# Designing a minibinder against a Psychrobacter head-tail adaptor protein

The binder covers a patch of β-strands on a head-tail adaptor protein from Psychrobacter, together with the loops and helical segments around it. This surface mixes hydrophobic side chains with polar and charged ones. The binder has 69 residues and meets it with two helices.

Target sequence: MVKISRGKLNTPIGILRATTTQDDYGAVISTFAQVSQTFCEWLPLSANAVIQAHTEGMTITAKLHVDLQTDINQTDQIKNLNDGQIYELITVMPVPTDNKKIIICKVSHV

Starting design: SKEEAIRILKAAIIALDSMQERVVDQIEELEAEGGEGSEEEIERLLEIYDELDKRFDQLIVILVEVQSQ

The predicted pose of the binder on its target:
Amino acid sequence: MVKISRGKLNTPIGILRATTTQDDYGAVISTFAQVSQTFCEWLPLSANAVIQAHTEGMTITAKLHVDLQTDINQTDQIKNLNDGQIYELITVMPVPTDNKKIIICKVSHV
Amino acid sequence: SKEEAIRILKAAIIALDSMQERVVDQIEELEAEGGEGSEEEIERLLEIYDELDKRFDQLIVILVEVQSQ
């Protein structure tokens, strides 16, 4: 099944966003923290093999569909809450006519 | 320009995603209605879906390359 519909938003994800804090020594540090949680449609992509050839250290890619109202930026990360895997975003493309955002992401090598 | 290339690539990627969605909708309609020849038409639509998926992957590779410039 490769159908996209709102009834198919069955994958829970955390949206991770960089925040800035200072450590005990006054140094500015940036960490990713989960700022929200939502559901997405997780779509298998054959692009994972092609993206692996062009990106350093990446082995897995995915295409996600989320609701258009989802607050997500290209600099955010996504955590798949089913398995804990963290992904970096390649692109976020709003599609208002279909009330969705298309997200392309790759596995994070943390 | 790099920004213009990214905009054009994103528009093409969105169009391919929409075309894939329409193909899936057509397959689902045929599965729900049935009828003579529907399995052959579904097989043809799956081939079209696969071709769209290959084109989608190609555009993602190009987008990543352009973004890294």

All structures here are predictions, and the effect of each edit is computed from them rather than measured.

## Trial 1: D17Q

With D17Q, in the binder's first helix, computed binding goes down. The aspartate forms salt bridges with target K63 and K100, hydrogen-bonds to target H65 and rests against target I102. Glutamine only lies against K100 and I102, and binder Q20 also loses its hydrogen bond to K63. New salt bridges appear elsewhere, but the likely problem is that position 17 gives up its polar network for little in return. The starting design remains the incumbent.

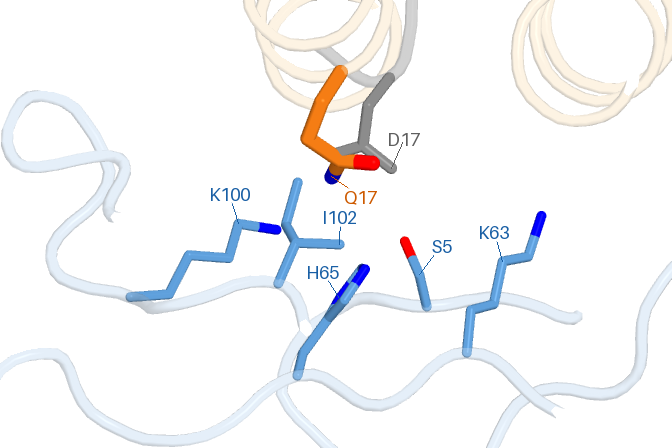
D17Q beside target K63, H65, K100 and I102, with the old side chain in gray, the new one in orange and target residues in blue. The close-ups each come from a single predicted structure, whose polar contacts are dashed; only those that persist from model to model count as bonds in the text.

## Trial 2: D57T

D57T, in the second helix, is predicted to be advantageous. Aspartate touches target A47 and hydrogen-bonds to its backbone, whereas threonine sits against target A49 and A53. Its methyl group plausibly suits these alanines better than a carboxylate does. Binder D53 and K54 pick up contacts nearby, while binder L63 and V64 leave target T91 and I90, suggesting that the helix shifts. This design becomes the incumbent.

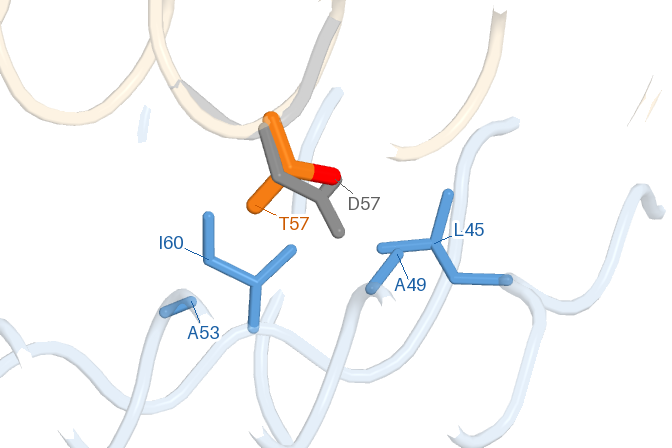
D57T near target L45, A49, A53 and I60, with the old binder laid onto the new pose.

## Trial 3: E28Y, E31D and V64F

Together, E28Y, E31D and V64F make the modelled interaction weaker. In the first helix, tyrosine 28 keeps the contact with target R6 and adds hydrogen bonds to the backbone of target I4 and R6, while position 31 has no lasting contact either way. In the second helix, phenylalanine 64 meets target M58 just as valine does. The contacts do not single out a cause, and all three edits are dropped.

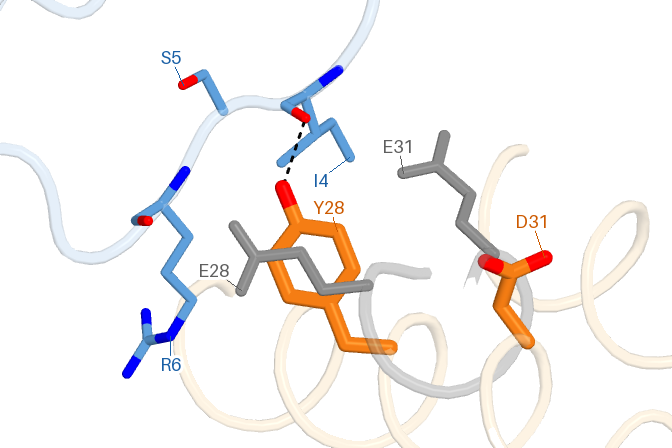
E28Y and E31D with target I4, S5 and R6.

## Trial 4: L46E

L46E leaves computed binding about the same. This second-helix leucine only grazes target M1 and I4, and glutamate finds no regular partner. There is apparently little to lose here in this design. The incumbent keeps L46.

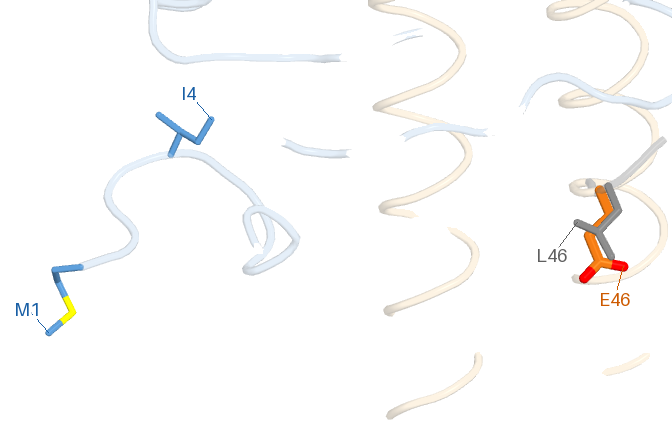
L46E next to target M1 and I4.

## Trial 5: I14L

The edit I14L brings a predicted loss and is discarded. Both side chains reach from the first helix to target V95, so the contacts leave the result unexplained. Isoleucine's branching close to the backbone may simply fit this spot better.

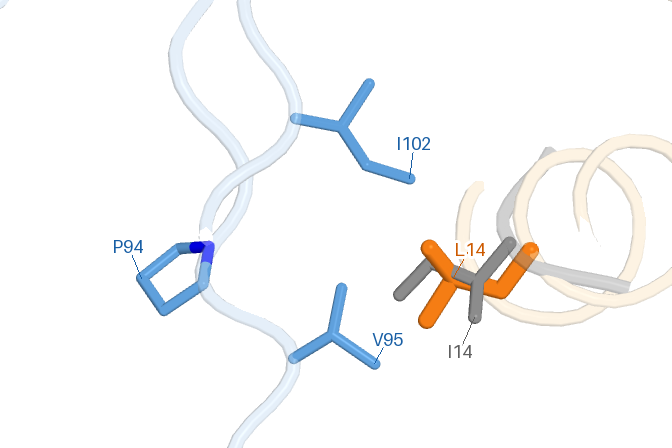
I14L with target P94, V95 and I102.

## Trial 6: D17E, K54H and V61Y

A design carrying D17E, K54H and V61Y is expected to be a weaker binder. Glutamate 17 retains the aspartate's partners, although binder Q20 loses its hydrogen bond to target K63. On the second helix, histidine 54 hardly reaches target N48, which the lysine lies against. Tyrosine 61 extends the valine's contacts with target A53 and M58 to Q52, E56 and I60. That broader footprint does not rescue the combination, and no single edit can be blamed. The incumbent stands.

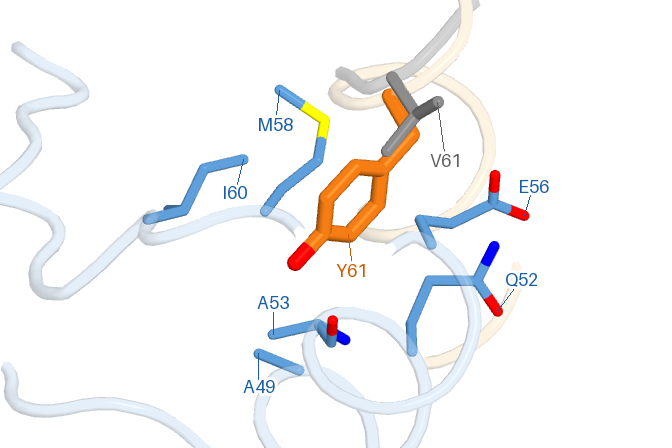
V61Y among target Q52, A53, E56, M58 and I60.

## Trial 7: E21S

E21S is predicted to be tolerated, with no clear change. The first-helix glutamate touches target H65 and forms a salt bridge with target K100, but it also lies near the target's acidic E41 and D98. Serine only brushes H65 and K100. Losing an attraction and a repulsion together may roughly cancel out. E21 stays.

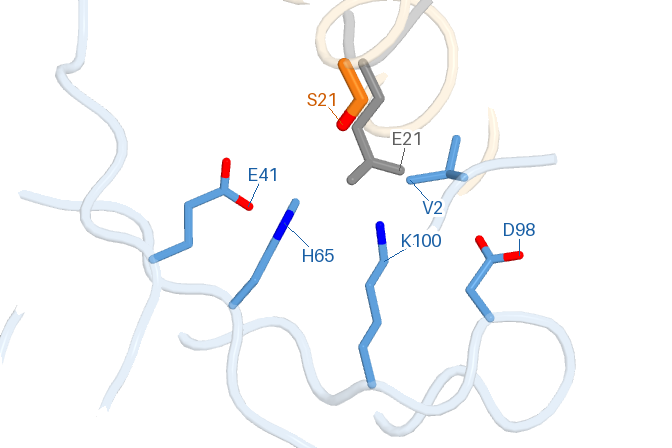
E21S with target E41, H65, D98 and K100.

## Trial 8: E28D

Computed binding holds level with E28D. Glutamate leans on target R6, and the shorter aspartate makes no consistent contact. That interaction therefore seems to contribute little in this design, and the incumbent is unchanged.

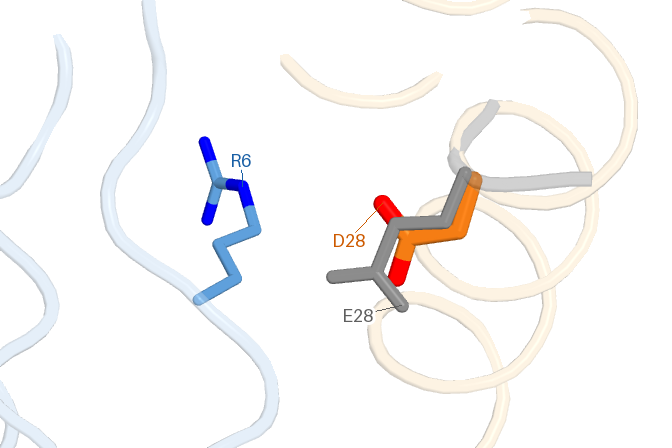
E28D beside target R6.

## Trial 9: K10S, D17W and E31T

The first-helix edits K10S, D17W and E31T give a predicted gain. Position 10 skims target M93 before and after, and position 31 stays out of regular contact. Position 17 trades its salt bridges and hydrogen bond for packing against target L43, K63, L64, H65 and I102. A broad indole ring can cover both hydrophobic residues and the aliphatic stem of a lysine, which may repay the lost charge as glutamine does not.

Binder E21 also gains a salt bridge with target R6 and is no longer close to target E41 and D98. The contacts point to tryptophan, though this trial alone cannot separate the edits. All three pass into the new incumbent.

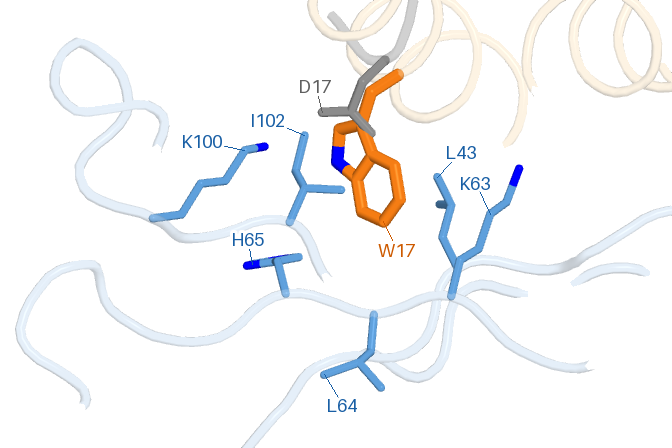
D17W with target L43, K63, L64, H65, K100 and I102.

## Trial 10: D53N

With D53N, in the second helix, the modelled interaction is essentially unchanged. Asparagine preserves the contacts with target L45 and S46, including the hydrogen bond to the S46 backbone, but loses the one with target A49. A hydrogen bond to target K63 replaces the salt bridge, suggesting that a neutral polar group is enough here. The incumbent retains D53.

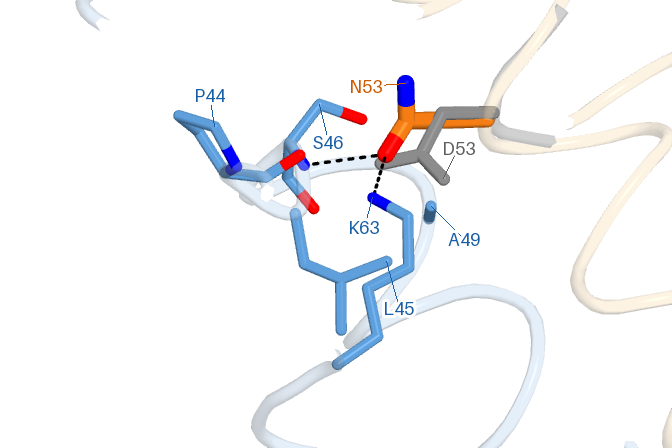
D53N near target L45, S46, A49 and K63.

## Trial 11: E21D

E21D sends computed binding sharply down and is rejected. In the incumbent, glutamate lies against target R6 and L43 and forms salt bridges with both R6 and target K100. Aspartate, one methylene shorter, holds only R6, and binder V24, D53 and K54 each lose contact as well. Reach appears to matter here. Serine is tolerated in trial 7, but that design has D17, and its glutamate sits in less favorable surroundings.

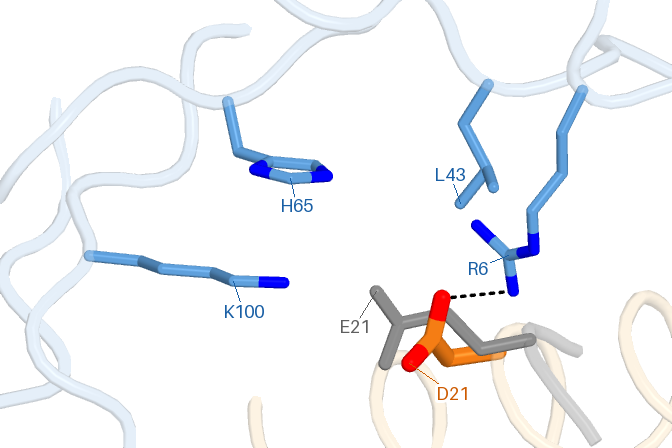
E21D with target R6, L43, H65 and K100.

## Trial 12: W17D

The reversion W17D causes a large predicted loss. Aspartate recovers its bonds to target K63, K100 and H65 but gives up the ring's wide coverage. Binder E21 is again near target E41, and binder V24 and I27 lose touch with target S5 and I4. Because S10 and T31 remain in place, this trial isolates tryptophan and supports it as the main source of the gain in trial 9. W17 stays.

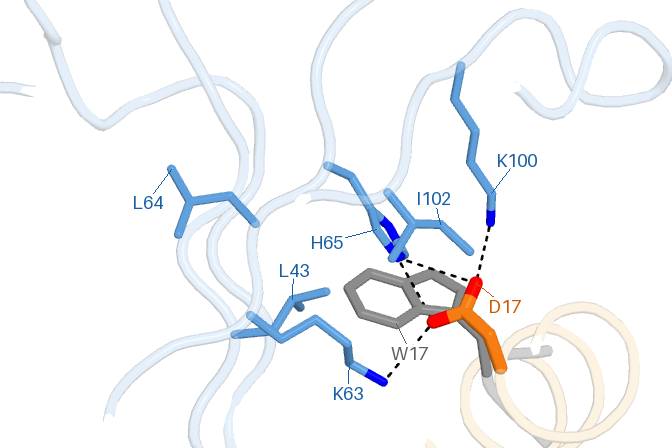
W17D among target L43, K63, L64, H65, K100 and I102.

## Trial 13: D50H

D50H is predicted to be severely damaging. From the second helix, aspartate hydrogen-bonds to target S46 and N48. Histidine rests on S46 and makes neither bond, while binder E21, V24 and D53 lose some packing. The compact carboxylate probably accepts these hydrogen bonds in a geometry the ring cannot match. The edit is not kept.

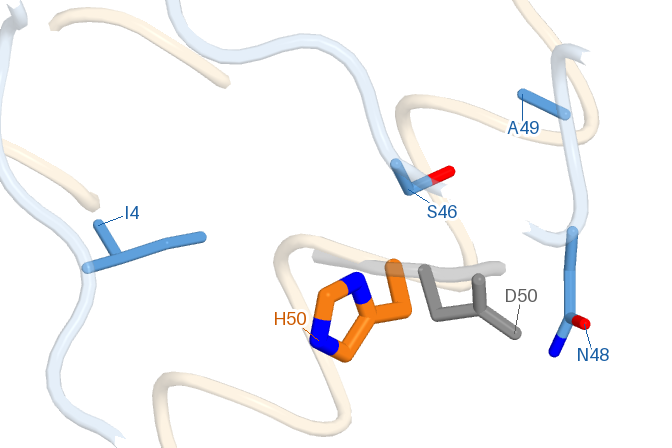
D50H beside target S46, N48 and A49.

## Trial 14: D50Q

The modelled interaction also gets weaker with D50Q, though less so than with histidine. Glutamine makes only glancing contact with target S46 and N48, and binder K54 comes away from target N48 and A49. Both replacements lose the aspartate's hydrogen bonds, so polarity alone seems insufficient, and length, charge or both may matter. The incumbent keeps D50.

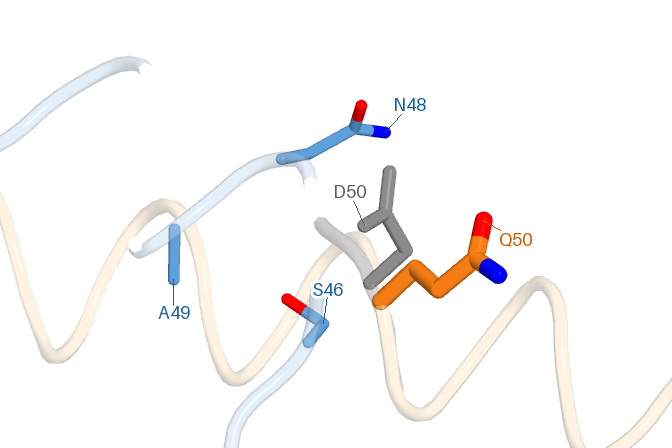
D50Q with target S46, N48 and A49.

## Trial 15: F56L

The F56L design is expected to be a much weaker binder and is set aside. Phenylalanine on the second helix lies against target K63 and I104. With leucine, the binder cannot be placed reliably on the target, so there are no new contacts to interpret. The aromatic ring may be an anchor that the smaller side chain cannot replace.

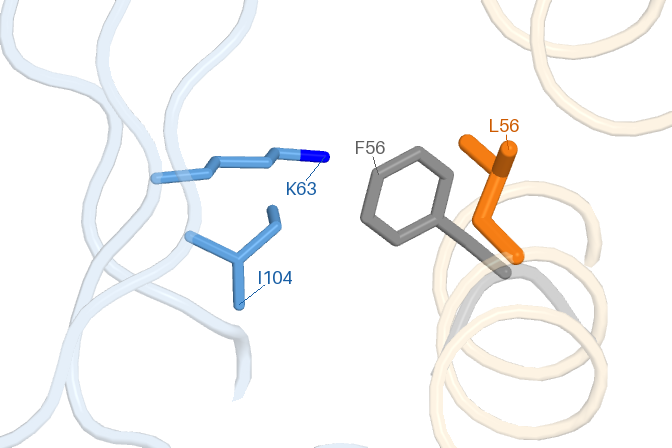
F56L with target K63 and I104.

## Trial 16: W17D, E21D and T31E

Combining W17D, E21D and T31E produces a steep fall in computed binding. Position 17 again exchanges broad packing for its polar network. Aspartate 21 keeps the salt bridge to target K100, but loses target R6 and L43 and sits near the like charge of target E41. Binder D25 also loses its salt bridge to R6, and position 31 still has no stable partner. The result agrees with the separate losses from W17D and E21D, and the incumbent stands.

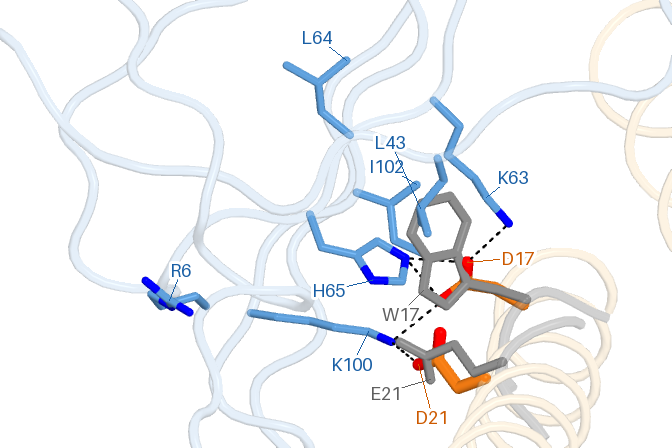
W17D and E21D with target R6, L43, K63, H65, K100 and I102.

## The final design

The best design is the one from trial 9. It carries K10S, D17W, E31T and D57T, has a confidently modelled interface, and is predicted to bind far better than the starting design.

Final sequence: SKEEAIRILSAAIIALWSMQERVVDQIEELTAEGGEGSEEEIERLLEIYDELDKRFTQLIVILVEVQSQ

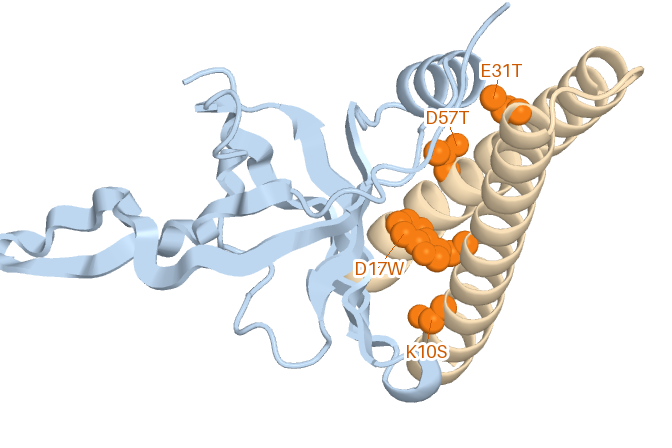
The whole final complex, with the target in pale blue, the binder in pale orange and the side chains that differ from the start as orange spheres.

## What this target wants from a binder

The predictions favor aromatic side chains over the target's strands: tryptophan at binder position 17, covering target K63, L64, H65, I102 and the nearby loop residue L43, and phenylalanine at 56, against target K63 and I104. They also prefer isoleucine to leucine at 14, beside target V95, and threonine to aspartate at 57, which in the final design meets target A49 and I60.

Around these, the predictions favor acidic residues of particular lengths. A short aspartate at binder position 50 bonds to target S46 and N48, and, with W17 present, a longer glutamate at 21 spans target R6 and K100. Binder positions 28, 46 and 53 each tolerate the single edit tried there, without a predicted gain.

The changes to avoid are shrinking either aromatic residue, shortening E21 alongside W17, and giving up the hydrogen bonds of D50. Even conservative swaps can lower computed binding, and extra contacts do not by themselves guarantee that it rises.